Engineer: The target is a bacterial ferredoxin family protein.

Target sequence: MTARKVPRERIPWHPSVEIAKCTGCRVCYEFCQHGVYEWDETAGRPVVARPLNCLVGCSGCQPRCPAGAVSFPDVAEIAALIREIRRELTEGDQAANSRPNRRA

Starting minibinder: NRRRRDLRDLFAQFKAAMDRLINGLQRGRISKREFMREMMREMRRYRRRMMRRMRRMMSRRERRRLMEEMMAMMALMMEVVEQVLN

Computed backbone of the complex, before any changes:
């Protein structure tokens, strides 16, 4: 039996860009290899167009933003959420497979 | 207190190593095999350093909290590895 995979859509991990700090340097957009960002040519700013393409746990674009405009969720909170979801999935499997005490 | 700051430093160092390895893979500077090897090395280092700090703690409640945090971080790292290898 393979371990249960937490569905990506249940994990709210992606960058947020504080537009007020953004200088329009394109660094985050050009750095990301997963297509998370698109570039809004009119505004001269990034758009987090595909947040689910962001690798859970990846924040490499954050330190590369010279304006400090890129932020991510608290890593410890996300890790705890993943653990909780896996626990729920495991308990569901165990409840389905366990011999019930209903006959007692 | 100094112990909480020390633990946050361990976490930050591990996260930076993970980001560096992800970036190296994305840029083609390291292979998937090299990424796996180095990431597993960093996970073992983080676990070892955290376990060493937990042995110095007097509170069972605090040790349990740190164990849970460590396990959560390792779970996150395994998610990163699975995403990269997939």
């Amino acid at each position: 039996m393979t371990a249960r995979k937490v569905p990506r859509e249940r994990i709210p991990w992606h960058p947020s860009v504080e537009i007020a700090k953004c200088t329009g340097c394109r660094v985050c957009y050009e750095f990301c290899q997963h297509g998370v960002y698109e570039w809004d040519e009119t505004a001269g700013r990034p758009v987090v167009a595909r947040p689910l393409n962001c690798l859970v746990g990846c924040s490499g674009c954050q330190p590369r933003c010279p304006a400090g405009a890129v932020s991510f969720p608290d890593v410890a909170e996300i890790a705890a959420l993943i653990r909780e979801i896996r626990r729920e999935l495991t308990e569901g499997d165990q409840a389905a497979n366990s011999r019930p005490n209903r006959r007692a | 207190n100094r112990r909480r700051r020390d633990l946050r430093d361990l976490f930050a160092q591990f996260k930076a190593a993970m980001d560096r390895l992800i970036n190296g893979l994305q840029r083609g500077r390291i292979s998937k095999r090299e990424f796996m090897r180095e990431m597993m090395r960093e996970m073992r280092r983080y676990r070892r350093r955290m376990m060493r700090r937990m042995r110095r703690m007097m509170s069972r409640r605090e040790r349990r909290r740190l164990m849970e945090e460590m396990m959560a971080m390792m779970a996150l790292m395994m998610e990163v590895v699975e995403q990269v290898l997939n």

Analyst: Every structure and outcome here comes from prediction, with nothing measured.

Engineer: What does Lys15Asp/Asn23Tyr, in the binder's first helix, do?

Analyst: It is predicted to be very harmful. In the starting design, Lys15 hydrogen-bonds to the target's Ser59 and Gly57 backbone, while Asn23 rests against target Phe31. Aspartate is shorter than lysine and cannot donate to a backbone carbonyl, which may matter, but the new complex is too uncertain to show it.

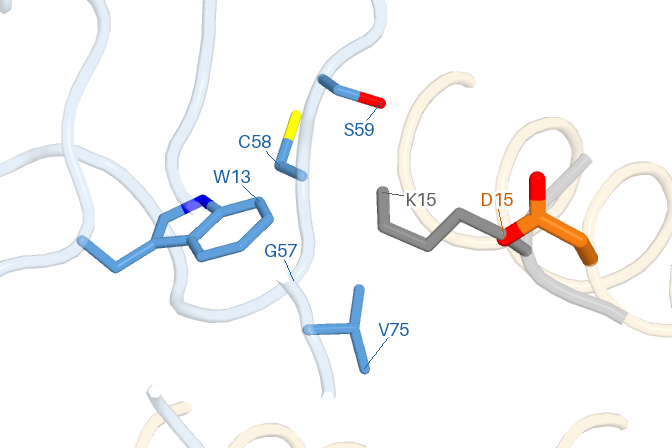
Lys15Asp near target Trp13, Gly57 and Ser59, with the old side chain gray, the new one orange and target residues blue. These views use one predicted model apiece and draw its polar contacts as dashes; only those that persist from model to model count as bonds in the text.

Engineer: What about Gln26Asn/Glu82Thr, in the first and third helices?

Analyst: That pair is predicted to be harmful. Gln26 lies against target His34, and Glu82 forms a salt bridge with target Lys5. Both replacements are shorter, and threonine has no charge, so those contacts could suffer. No reliable pose emerges to confirm this.

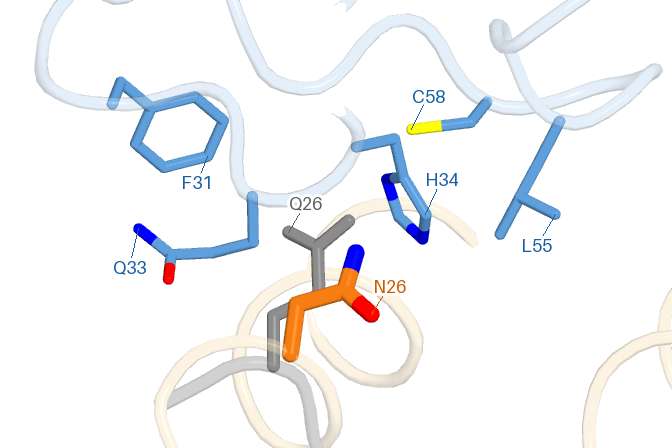
Gln26Asn overlaid on the earlier pose, near target Phe31, His34 and Leu55.

Engineer: And Phe11Met/Met73Ile, on the same helices?

Analyst: The prediction is that it is harmful. Both original residues touch target Val75. The replacements stay hydrophobic but change shape, losing a flat ring and adding a branch near the backbone. With the binder's placement unresolved, neither can be singled out.

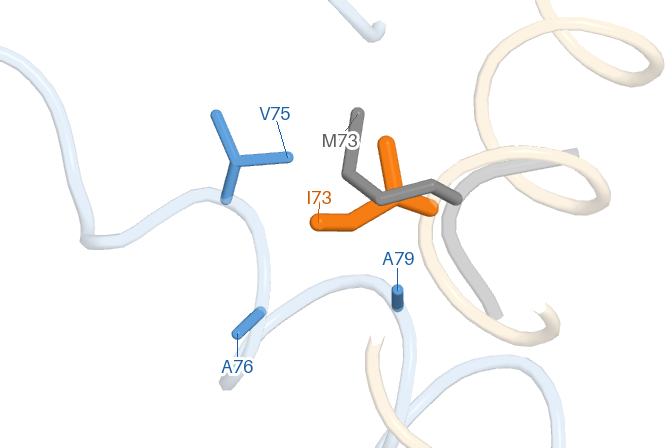
Met73Ile beside target Val75, Ala76 and Ala79.

Engineer: How does Lys15Arg/Arg27His fare in the first helix?

Analyst: It is predicted to be harmful. Binder Arg27 only grazes target Glu30, Phe31 and Gln33. Arginine at 15 keeps the positive charge, but its broad tip may fit the target's Gly57 and Ser59 less well than lysine's amine. That is an inference, since the new contacts are uncertain.

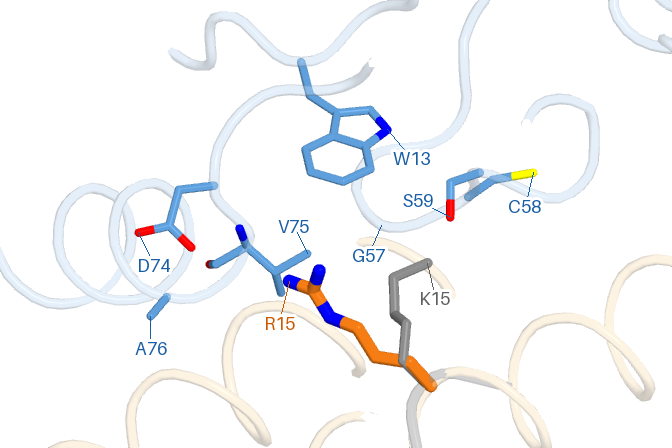
Lys15Arg overlaid on the earlier pose, near target Trp13, Gly57, Ser59 and Val75.

Engineer: What happens with Glu68Gln/Gln83Trp in the third helix?

Analyst: This too is predicted to be harmful, so the starting design remains the current lead. Glu68 has no consistent partner, but Gln83 nestles against target Leu55 and Val56 and hydrogen-bonds to the latter's backbone. A bulky indole may be unable to reproduce that amide's fit, though no dependable pose shows it.

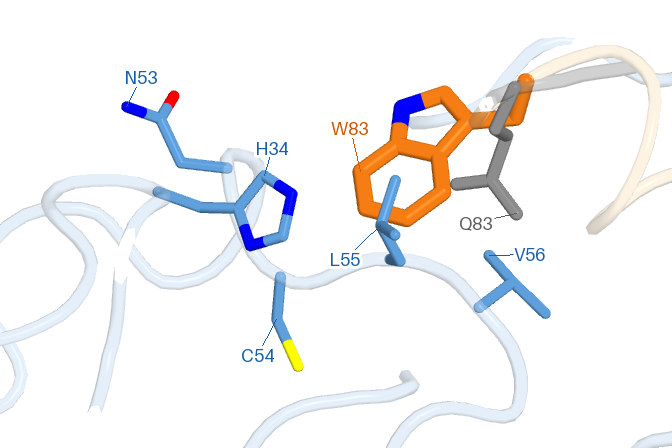
Gln83Trp overlaid on the earlier pose, near target His34, Leu55 and Val56.

Engineer: And Ala72Asp/Glu82Asp, also in the third helix?

Analyst: This pair is predicted to be very helpful, and the design becomes the current lead. Ala72 hardly reached target Ala79, whereas Asp72 sits against target Ala79 and Ala80 and forms a salt bridge with target Arg83. That arginine also gains a salt bridge from binder Glu68 and packing from binder Met71 and Ala75.

Meanwhile, the shorter Asp82 only brushes target Lys5, and binder Asp19 loses some contact with target Ser59 and Gly60. The cluster around the arginine plausibly outweighs those losses, though neither substitution appears alone.

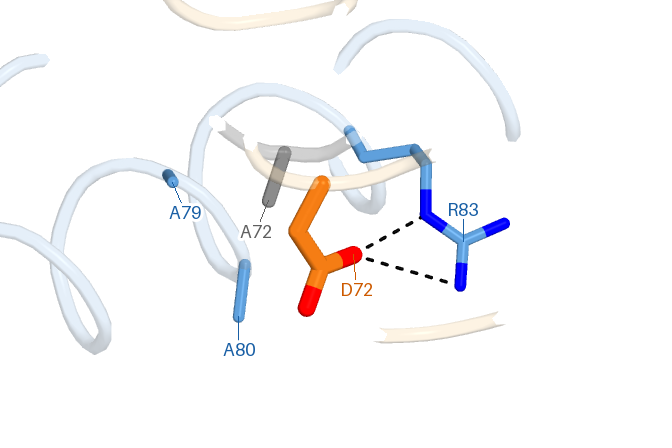
Ala72Asp beside target Ala79, Ala80 and Arg83.

Engineer: From there, what does Asn23Glu/Leu76Met do?

Analyst: It is predicted to be very harmful. In the first helix, Glu23 turns a faint touch on target Phe31 into packing and adds a salt bridge to target Arg64. In the third, Met76 keeps leucine's contact with target Ala79 and also reaches target Val75 and Ile82. These added contacts do not explain the result.

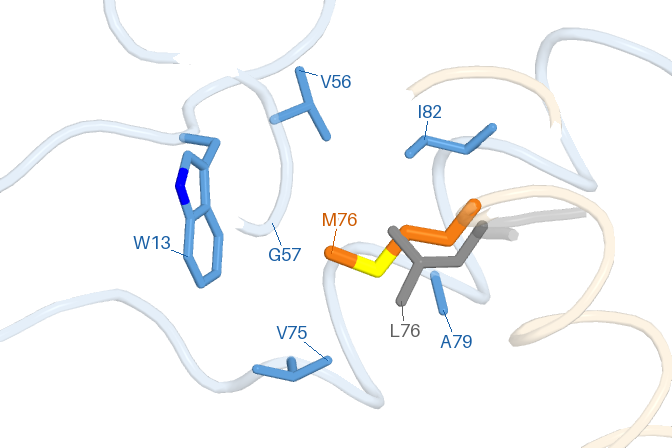
Leu76Met among target Val75, Ala79 and Ile82.

Engineer: What about Gln26Met/Asp72Met?

Analyst: The prediction is strongly harmful. Met26 touches target Gln33 and His34 but loses glutamine's hydrogen bond to the histidine. Met72 retains only target Ala79, giving up the salt bridge to target Arg83, and binder Glu68 and Met71 also leave that arginine. New packing elsewhere, on target Leu55, Gly60 and Val75, apparently cannot replace the polar interactions.

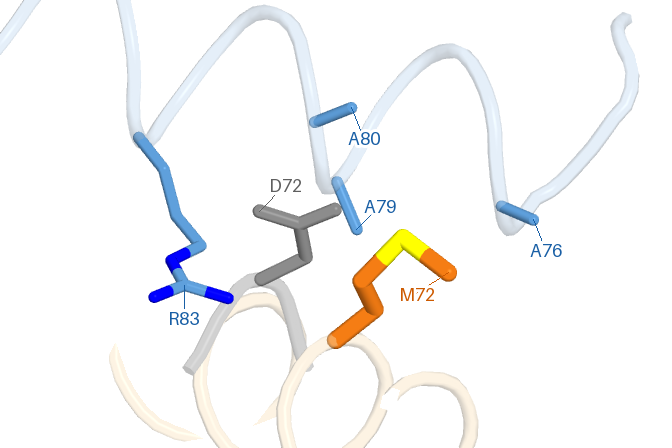
Asp72Met near target Ala79, Ala80 and Arg83.

Engineer: How does Asn23Ser/Met73Glu compare with the current lead?

Analyst: It is predicted to be very harmful. Asn23 only skims target Phe31, while Met73 lies on target Val75. Putting a carboxylate against that hydrophobic side chain could be costly, but the complex is too poorly defined to separate this from the serine's effect.

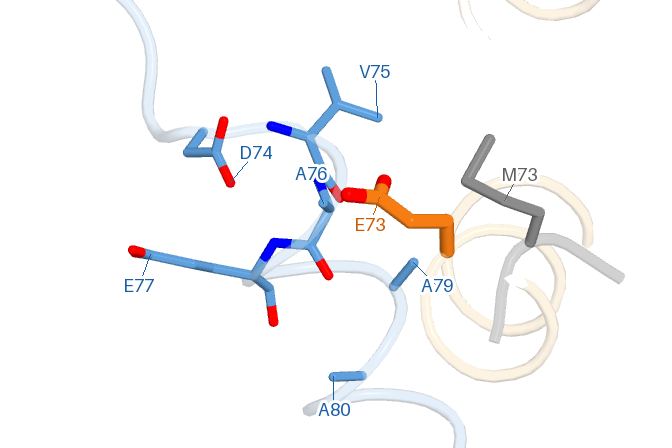
Met73Glu overlaid on the earlier pose, near target Asp74, Val75 and Glu77.

Engineer: And Lys15Leu/Tyr46His, in the first and second helices?

Analyst: That combination is also predicted to be very harmful. Tyr46 has no lasting target contact, while Lys15 here hydrogen-bonds to target Ser59 and touches target Val75. Leucine cannot make that bond, and His46 might disturb the binder's own fold. Without a trustworthy pose, both explanations stay open.

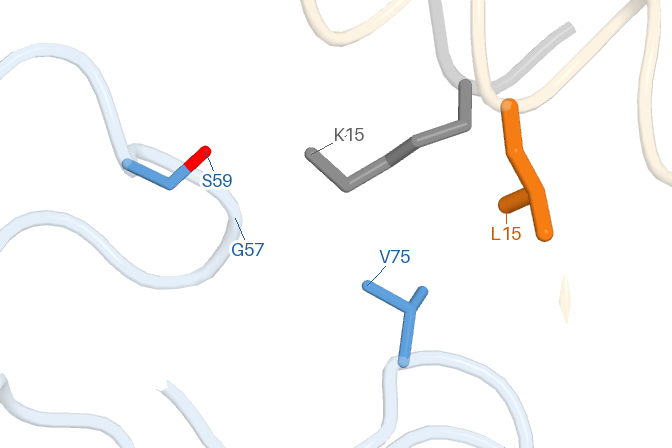
Lys15Leu near target Gly57, Ser59 and Val75.

Engineer: What comes of Asn23Asp/Glu79Asp?

Analyst: It is predicted to be very harmful. Position 23 scarcely meets target Phe31 either way. In the third helix, Glu79 lay against target Ile11 and Ile82 and formed a salt bridge with target Arg86, but Asp79 holds no steady contact. Its charge is the same, which suggests that reach matters. Packing on target Cys58 and Arg83 is also lost, despite gains elsewhere.

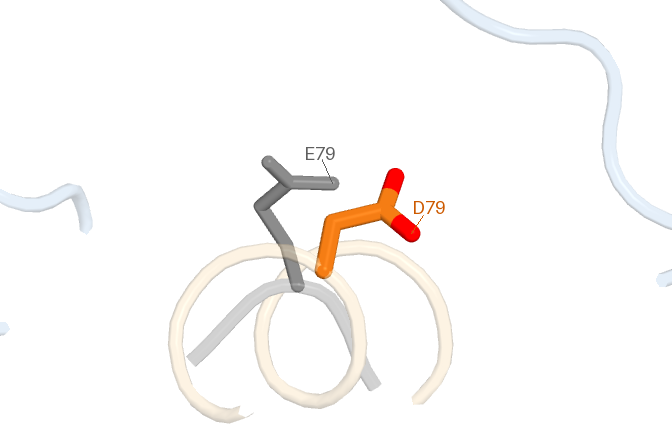
Glu79Asp with the old binder overlaid on the new pose, and no target residue close enough to draw.

Engineer: What about Arg4Asp/Glu79His?

Analyst: This one is predicted to be helpful, and both substitutions pass into the current lead. Position 4, early in the first helix, has no stable target contact before or after. His79 gives up the salt bridge to target Arg86, but keeps target Ile11 and Ile82 and adds target Val6 and Val56. A ring may suit this hydrophobic patch better than a carboxylate does, although Asp4 could contribute indirectly.

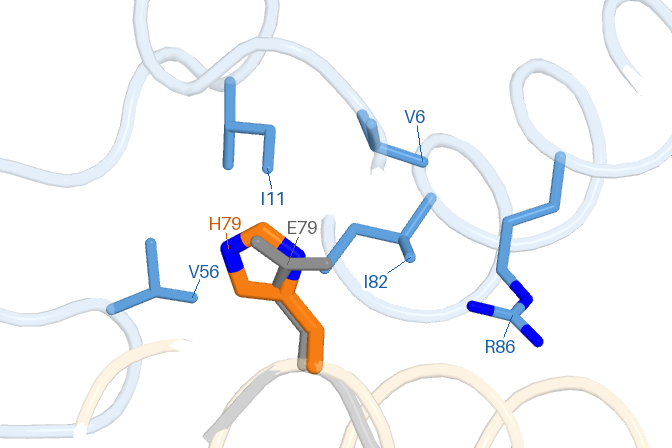
Glu79His among target Val6, Ile11, Val56, Ile82 and Arg86.

Engineer: And Phe11Met/Asn23Gln in the first helix?

Analyst: The pair is predicted to be helpful, making this design the current lead. Met11 touches target Ala76 where phenylalanine touched target Val75. Asn23 had no steady partner in the previous lead, and the longer Gln23 reaches target Phe31. Binder Lys15 gains packing on target Trp13 and a hydrogen bond to the target's Gly57 backbone, while binder Asp19 bonds to the target's Ser59 backbone.

Phe11Met was earlier part of a harmful pair, so the partner substitution or the surrounding design seems to matter.

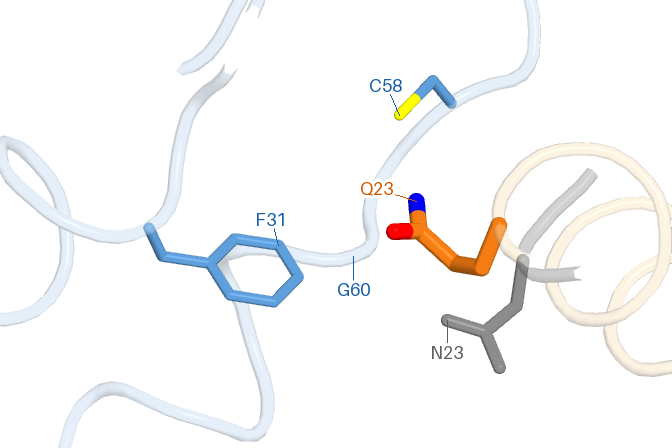
Asn23Gln near target Phe31, Cys58 and Gly60.

Engineer: What does Glu68Trp/Asp82Tyr do in the third helix?

Analyst: It is predicted to be very harmful. In the current lead, Glu68 forms a salt bridge with target Arg83, and Asp82 now forms one with target Lys5. Large neutral rings cannot preserve that charge pairing, a likely cause, though where they would sit is unclear.

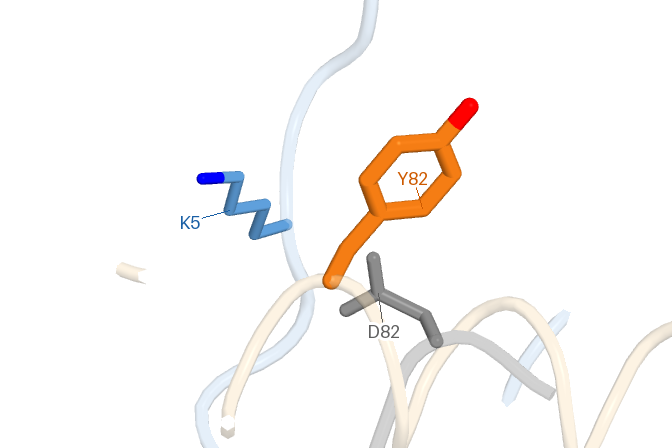
Asp82Tyr beside target Lys5.

Engineer: How about Arg27Tyr/Gln83Asn?

Analyst: The predicted effect is strongly harmful. Tyr27 keeps the packing on target Phe31 that Arg27 now makes, and adds target Gln33. Asn83, however, only grazes target Val56, losing the backbone hydrogen bond and the contact with target Leu55. The shorter amide probably cannot span the gap.

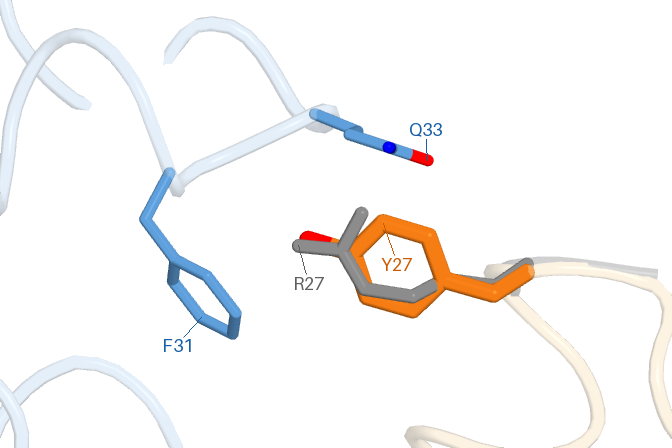
Arg27Tyr beside target Phe31 and Gln33.

Engineer: And Lys15Leu/Asp82Gly?

Analyst: It is predicted to be very harmful. Leucine cannot supply lysine's hydrogen bonds to target Gly57 and Ser59. Glycine removes the charge that pairs with target Lys5 and may loosen the binder's helix. Either could be responsible, and the binder's placement is uncertain.

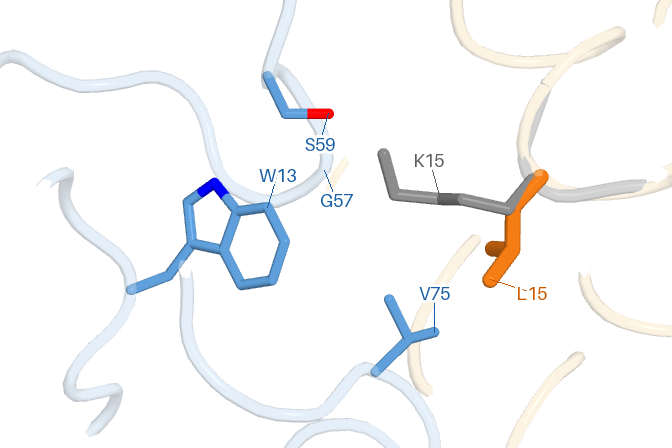
Lys15Leu overlaid on the earlier pose, near target Trp13, Gly57, Ser59 and Val75.

Engineer: Which design comes out best overall?

Analyst: The current lead, which carries Arg4Asp/Phe11Met/Asn23Gln/Ala72Asp/Glu79His/Glu82Asp. Together these are predicted to be very helpful relative to the start, and the interface is modelled with confidence.

Final sequence: NRRDRDLRDLMAQFKAAMDRLIQGLQRGRISKREFMREMMREMRRYRRRMMRRMRRMMSRRERRRLMEEMMDMMALMMHVVDQVLN

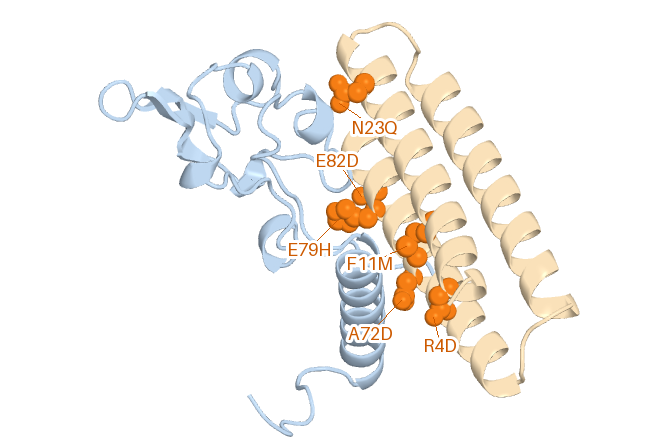
The whole final complex, with the target pale blue, the binder pale orange and side chains that differ from the start as orange spheres.

Engineer: So what does this target want from a binder?

Analyst: On the binder's third helix, the predictions favor acidic side chains at 68 and 72 around target Arg83, and another at 82 near target Lys5. They favor hydrophobic Met73 and Leu76 against target Val75 and Ala79, histidine at 79 in the target's valine and isoleucine patch, and glutamine at 83 to reach the backbone of target Val56.

On the first helix, they favor Lys15 and Asp19 for hydrogen bonds to the target loop from Gly57 to Ser59, with Ile22 packed alongside. Binder Gln23 and Arg27 meet target Phe31, binder Gln26 bonds to target His34, and binder Met11 rests on target Ala76.

They disfavor designs that replace binder Lys15, shorten the side chains at 26, 79 or 83, put a charge at 73, or swap the salt-bridging acids at 68, 72 and 82 for neutral residues. Extra contacts alone do not ensure better predicted binding. Because the substitutions come in pairs, each preference at a single position remains an inference.